Mutating a minibinder against a Micromonospora serpin

The target is a Micromonospora protein annotated as a proteinase inhibitor I4 serpin, possibly a single domain of it.

Target sequence: MPFARRTATLALAAVLGGLAAPASPAQAAPRPGPETPSVLLLTVDDGAGLRATVLTCGPTGGLHPDPITACRLVARVDGDLDALDVDGAPCTSQYDPVVARAVGIWQDRPVSYTRTFGNACLMQRTTASLFTF

The binder is a helical protein of 90 residues.

Starting sequence: QKVDFSKLENKDPKESLEKFLDALRRAAPPPKEKMKKLKRELREALEGDPEFMKAMPKFLKSIGEKLDERMEKGEATEAQKLFYRLLFEN

Computed backbone of the complex, before any changes:
Amino acid sequence: MPFARRTATLALAAVLGGLAAPASPAQAAPRPGPETPSVLLLTVDDGAGLRATVLTCGPTGGLHPDPITACRLVARVDGDLDALDVDGAPCTSQYDPVVARAVGIWQDRPVSYTRTFGNACLMQRTTASLFTF
Amino acid sequence: QKVDFSKLENKDPKESLEKFLDALRRAAPPPKEKMKKLKRELREALEGDPEFMKAMPKFLKSIGEKLDERMEKGEATEAQKLFYRLLFEN
Repeated sequence: MPFARRTATLALAAVLGGLAAPASPAQAAPRPGPETPSVLLLTVDDGAGLRATVLTCGPTGGLHPDPITACRLVARVDGDLDALDVDGAPCTSQYDPVVARAVGIWQDRPVSYTRTFGNACLMQRTTASLFTF
Repeated sequence: QKVDFSKLENKDPKESLEKFLDALRRAAPPPKEKMKKLKRELREALEGDPEFMKAMPKFLKSIGEKLDERMEKGEATEAQKLFYRLLFEN
């Protein structure tokens, strides 16, 4: 028994161990940049005061009230927030300006964004929930 | 003991930035090496944006008020509680 076990056991363990372990299999599916965390500091200034939050992505979180949607919005434009154009519901032309700002790092790239919207409705129409906090 | 956030607006912007970045790094889940890199890169991005830097004290005040509200409602995560302590309870 000892001698037969020596040969078969070593060959079987080496092959199966080497192939089975790296195949940690279940989770090869969609992982958006899991090793490249992103952080955005977000503000809205509407004349009454400044509101702020922190958004983290990869993993999703921070203090944003809807971080899953917010991370998806930023991912759709790959961090280029000037390209956001969600085209939501119609807005009035009432002038009550709000300034949206973002500074941070999106997947190892710096983000610096500032935009003045004619009113909060126009901001939300353009950016969806990203600046809703 | 409720923190008085109104005095944060008068703090030095650089001091506010460094408190925020240090707390963010220290509250991150292990392993923390990716957060060290992110902290460094985030500092560089903020220092390159003078208008946002000027807002850092008000930014930190708003963050503190949001965290305080979540803690009062029992909605703060353990990471958010640690982040609050690192920022405001020393």

The target's site is a largely hydrophobic strand surface that includes V39, L41, A52, V54, V103 and I105, with loop residues such as P37, L63 and D108 around it. All structures and binding outcomes here are computer predictions, not measurements. Each mutant is made from, and compared with, the best design so far, called the incumbent.

Binder L46, in helix 3, rests against target L41 and V103. What does L to F at position 46 do?

Prediction: It is expected to reduce affinity sharply. The ring keeps both partners and adds target G104, but binder L42 loses target L41. A rigid ring may crowd its neighbours here.

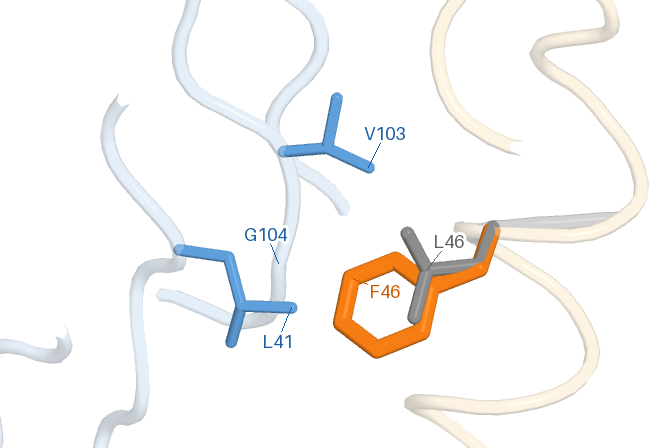
L to F at position 46 beside target L41, V103 and G104, with the old side chain gray, the new one orange and target residues blue. Only one of the repeated predictions is pictured each time, with dashes for its possible hydrogen bonds; the description keeps to bonds found in a majority of the models.

In helix 4, binder F59 covers target L41, A52, T53 and V54, while binder I63 meets target A52, T53, V54 and L63. What follows from F to V at position 59 with I to H at position 63?

Prediction: The pair is predicted to diminish binding greatly. Valine retains only target L41 and A52, and histidine hydrogen-bonds to the target's V54 backbone. That bond may not repay the lost hydrophobic packing, though neither mutation can be blamed individually.

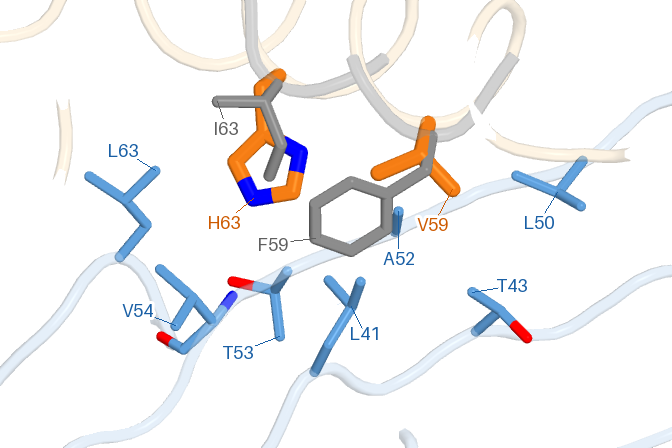
F to V at position 59 and I to H at position 63, with target L41, A52, T53, V54 and L63.

Binder L82, in helix 5, has no lasting contact with the target. How does L to K at position 82 fare?

Prediction: Expected affinity is essentially unchanged, and the incumbent stays. Lysine also stays clear of the target, which probably explains the tolerance.

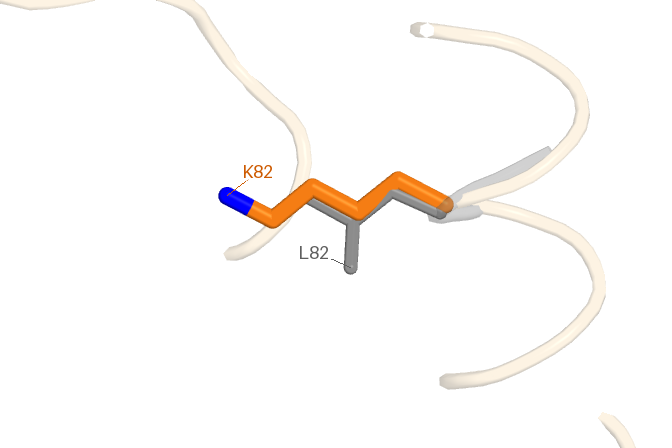
L to K at position 82, with no target residue near enough to draw.

Binder F52, in helix 4, lies against target L41, T43, R101, A102 and V103. What about F to Y at position 52?

Prediction: A large drop in affinity is expected. Tyrosine hydrogen-bonds to the backbone of target L41 and keeps every partner but A102. Burying a hydroxyl may cost more than the bond returns.

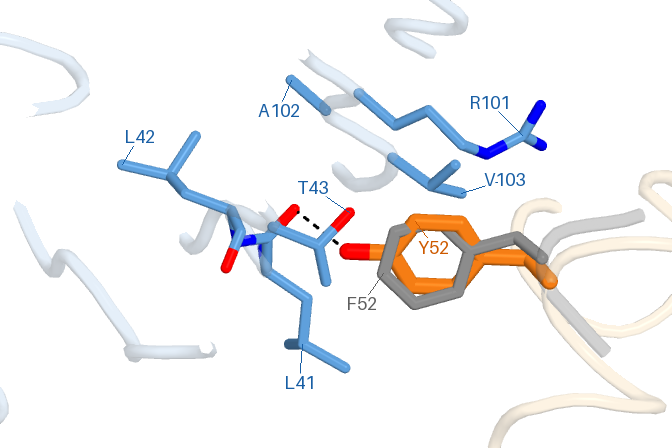
F to Y at position 52, with target L41, T43, R101, A102 and V103.

Binder L38, in helix 3, touches target P37, V39 and I105. What comes of L to A at position 38?

Prediction: This is predicted to diminish binding severely. Alanine only grazes target P37, probably leaving the hydrophobic patch uncovered.

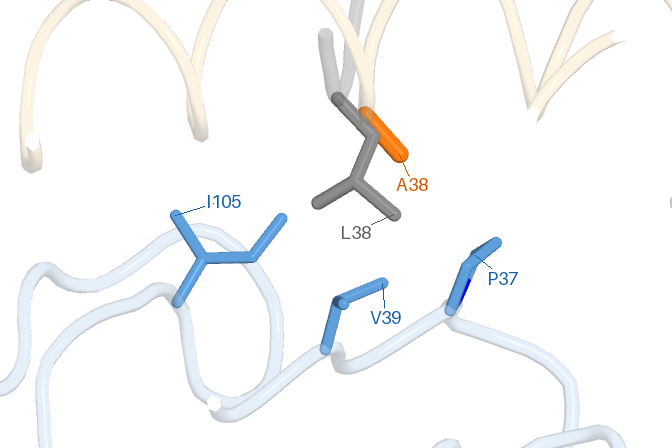
L to A at position 38, with target P37, V39 and I105.

Binder L46 contacts target L41 and V103, and binder R70, in helix 4, leans on target L63 and hydrogen-bonds to its backbone. What happens with L to N at position 46 and R to E at position 70?

Prediction: Together they are expected to reduce affinity greatly, and the model cannot place the binder reliably. Asparagine suits a nonpolar surface poorly and glutamate cannot donate arginine's hydrogen bond, so either or both could be responsible.

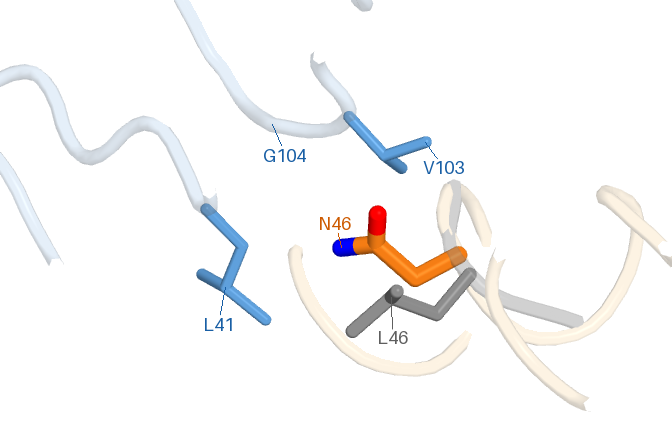
L to N at position 46, overlaid on the earlier design's pose, with target L41, V103 and G104.

Binder L42, in helix 3, sits among target V39, L41, G104 and I105. What is the effect of L to Q at position 42?

Prediction: Modelled binding is much diminished. Glutamine merely brushes target G104 and I105, suggesting that a polar amide cannot replace leucine here.

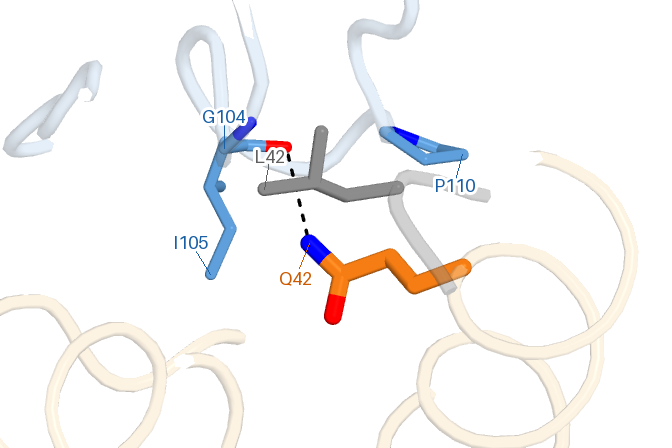
L to Q at position 42, with the old binder overlaid on the new pose, near target G104, I105 and P110.

Binder K58, in helix 4, only skims target L50. Does K to Y at position 58 matter?

Prediction: No real change in affinity is expected, so the incumbent stands. Tyrosine touches target L50 just as lightly, and this edge position seems to contribute little.

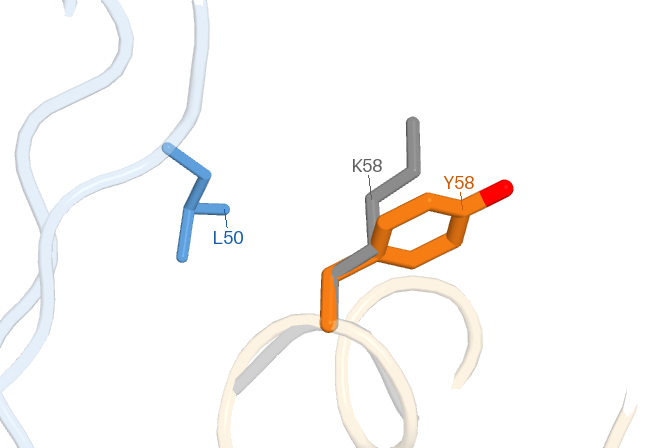
K to Y at position 58, with target L50.

Binder D49, in the loop between helices 3 and 4, touches target V103 and hydrogen-bonds to target S112. What does D to R at position 49 bring?

Prediction: It is predicted to diminish binding drastically, with no trustworthy pose. A long, positive side chain probably cannot mimic aspartate's short hydrogen-bond acceptor.

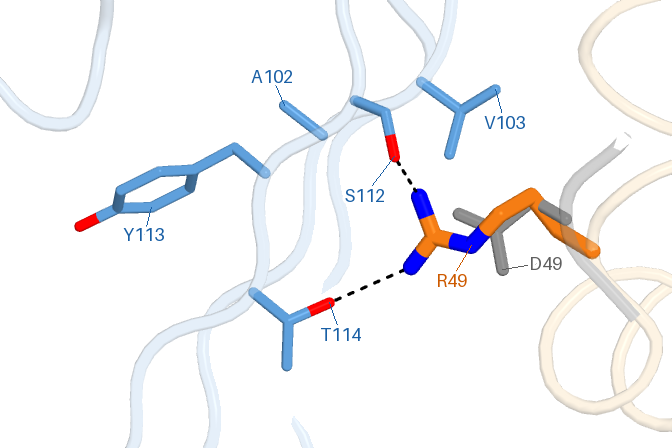
D to R at position 49, with target V103, S112 and neighbouring residues.

Binder L46 lies on target L41 and V103. How does L to M at position 46 compare?

Prediction: The mutation is predicted to boost binding, and this mutant becomes the incumbent. Methionine contacts only target V103, while binder L42 loses target V39 and binder Q80 loses its hydrogen bond to the target's G62 backbone. The contacts do not explain the gain, though a flexible nonpolar chain may fit more easily than leucine or phenylalanine.

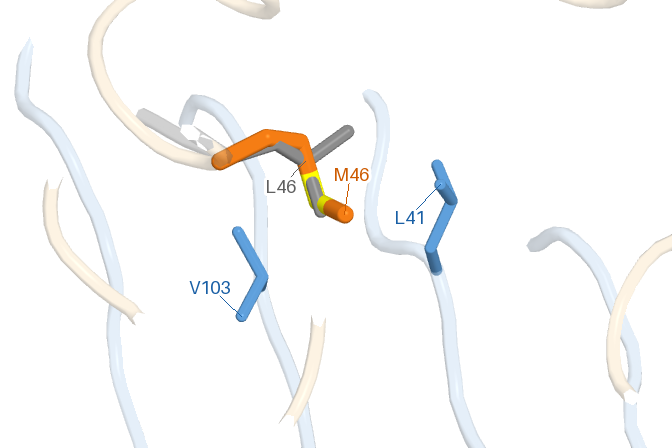
L to M at position 46, with target L41 and V103.

In the incumbent, binder L24, in helix 2, touches target L16, and binder L38 touches target V39 and I105. What results from L to Q at position 24 with L to M at position 38?

Prediction: The combination is expected to reduce affinity. Glutamine hydrogen-bonds to the backbone of target L16 and G17, and methionine adds target P37 and S38. However, the binder shifts, its F20 leaves target L41 and V54, and its K37 loses a salt bridge to target D108. These losses may outweigh the gains, but the two mutations' shares are unknown.

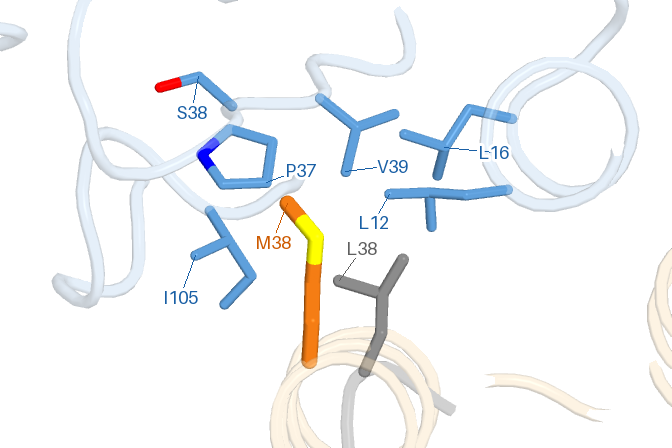
L to M at position 38, with target P37, S38, V39 and I105.

Binder P29, in a loop, makes no stable target contact, and binder A45, in helix 3, lightly touches target V103, G104, I105 and P110. What about P to D at position 29 with A to G at position 45?

Prediction: Expected affinity falls steeply, and the binder's placement is uncertain. Losing proline could loosen the loop, or glycine could weaken the helix; this mutant cannot separate the two.

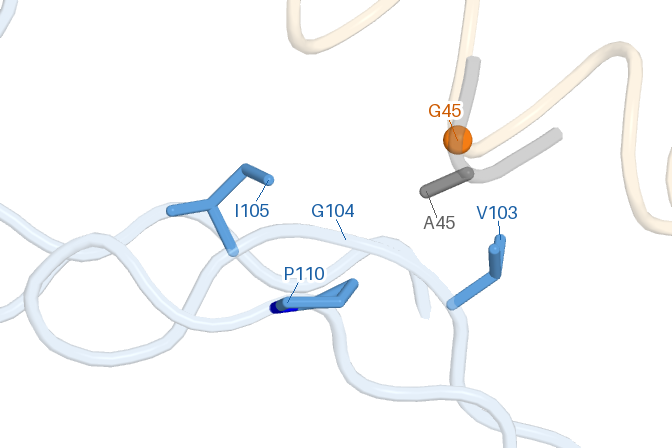
A to G at position 45, with target V103, G104, I105 and P110.

Binder L67, in helix 4, presses on target L63. What follows from L to A at position 67?

Prediction: It is predicted to diminish binding. Alanine no longer holds the target, the pose moves, and binder K66 loses target A52 and F133. Leucine probably helps secure this end of the helix.

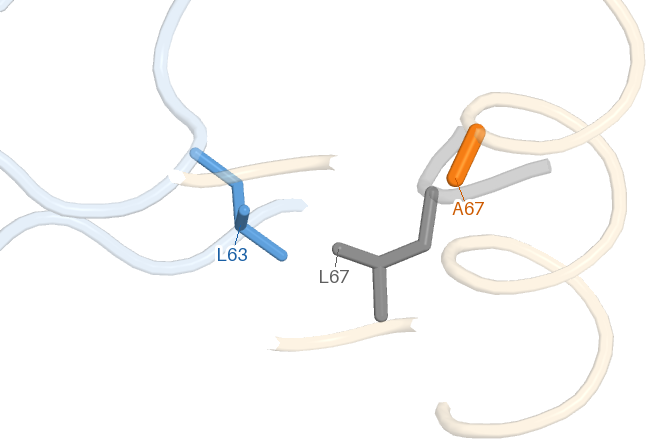
L to A at position 67, with target L63.

Binder F83, in helix 5, contacts target L16. How does F to S at position 83 turn out?

Prediction: The change is expected to reduce affinity substantially, and no dependable pose emerges. The ring may support the binder's own fold as well as the interface.

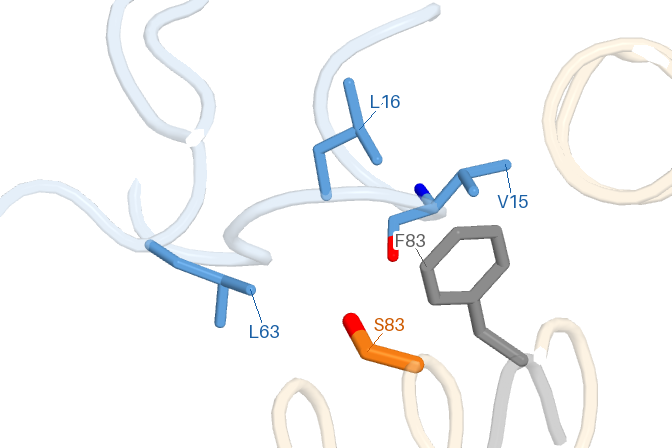
F to S at position 83, overlaid on the earlier design's pose, with target V15, L16 and L63.

In the incumbent, binder F59 spans target L41, T43, A52 and V54. What does F to S at position 59 do?

Prediction: Computed binding is heavily diminished. Serine makes only glancing contact with target T43, L50 and A52, and the binder shifts. It is probably too small and polar for this surface.

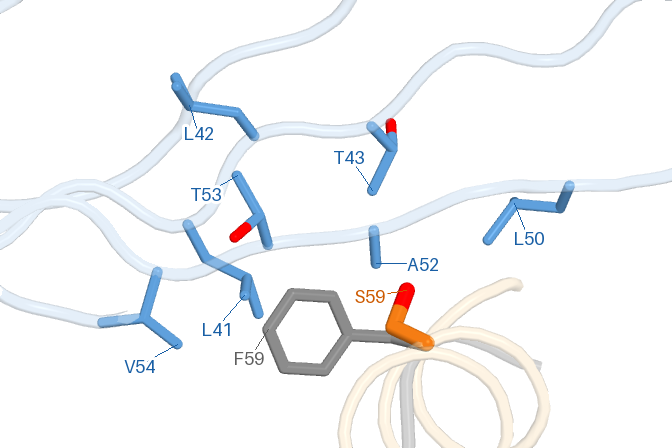
F to S at position 59, with target L41, T43, L50, A52 and V54.

Binder D49 still touches target V103 and hydrogen-bonds to target S112. What comes of D to I at position 49?

Prediction: A much reduced affinity is expected. Isoleucine touches both residues but cannot form the hydrogen bond, and the pose shifts. As with arginine, the loss suggests that this loop prefers a short, polar side chain.

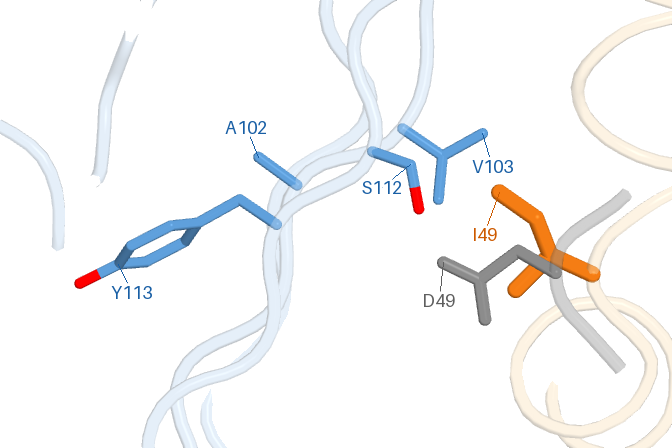
D to I at position 49, with target A102, V103, S112 and Y113.

Binder F52 contacts target L41, T43, R101, A102 and V103, and binder F59 contacts target L41, T43, A52 and V54. What happens with F to M at position 52 and F to I at position 59?

Prediction: The pair is expected to enhance affinity, making this mutant the incumbent. Methionine keeps all partners except target A102, and isoleucine keeps target T43 and A52. The binder shifts, bringing its L24 onto target V39, its P29 onto target P59 and its P30 onto target P37. Slimmer nonpolar side chains may allow this seating, though neither mutation is tested alone.

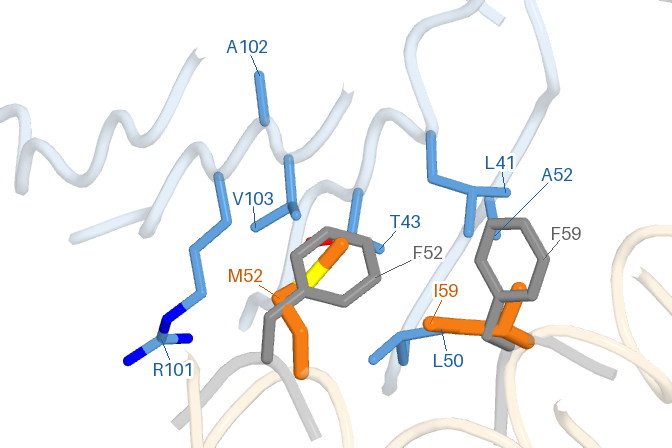
F to M at position 52 and F to I at position 59, with target L41, T43, A52, R101 and V103.

This mutant is the best design overall. It carries L to M at position 46, F to M at position 52 and F to I at position 59. It is predicted to bind far better than the start, with a confidently modelled interface.

Final sequence: QKVDFSKLENKDPKESLEKFLDALRRAAPPPKEKMKKLKRELREAMEGDPEMMKAMPKILKSIGEKLDERMEKGEATEAQKLFYRLLFEN

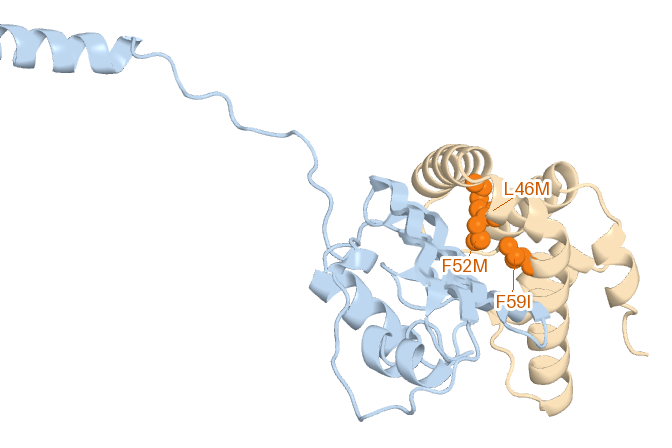
The final complex, with the target pale blue, the binder pale orange and side chains that differ from the start as orange spheres.

The predictions favor nonpolar side chains of well-matched size across the target's strands. In binder helix 3, that means leucines at positions 38 and 42, covering target P37, V39, G104 and I105, and methionine at 46, over target L41 and V103. In helix 4, it means methionine at 52 together with isoleucine at 59, covering target L41, T43, A52, R101 and V103, and leucine at 67 against target L63. The predictions also favor keeping binder D49 and F83, whereas binder positions 58 and 82 tolerate the substitutions tried.

They argue against a ring at binder position 46, tyrosine at 52, alanine at 38 or 67, polar residues at 42, 59 or 83, and arginine or isoleucine at 49. In these models, a new backbone hydrogen bond is no substitute for well-fitted hydrophobic packing.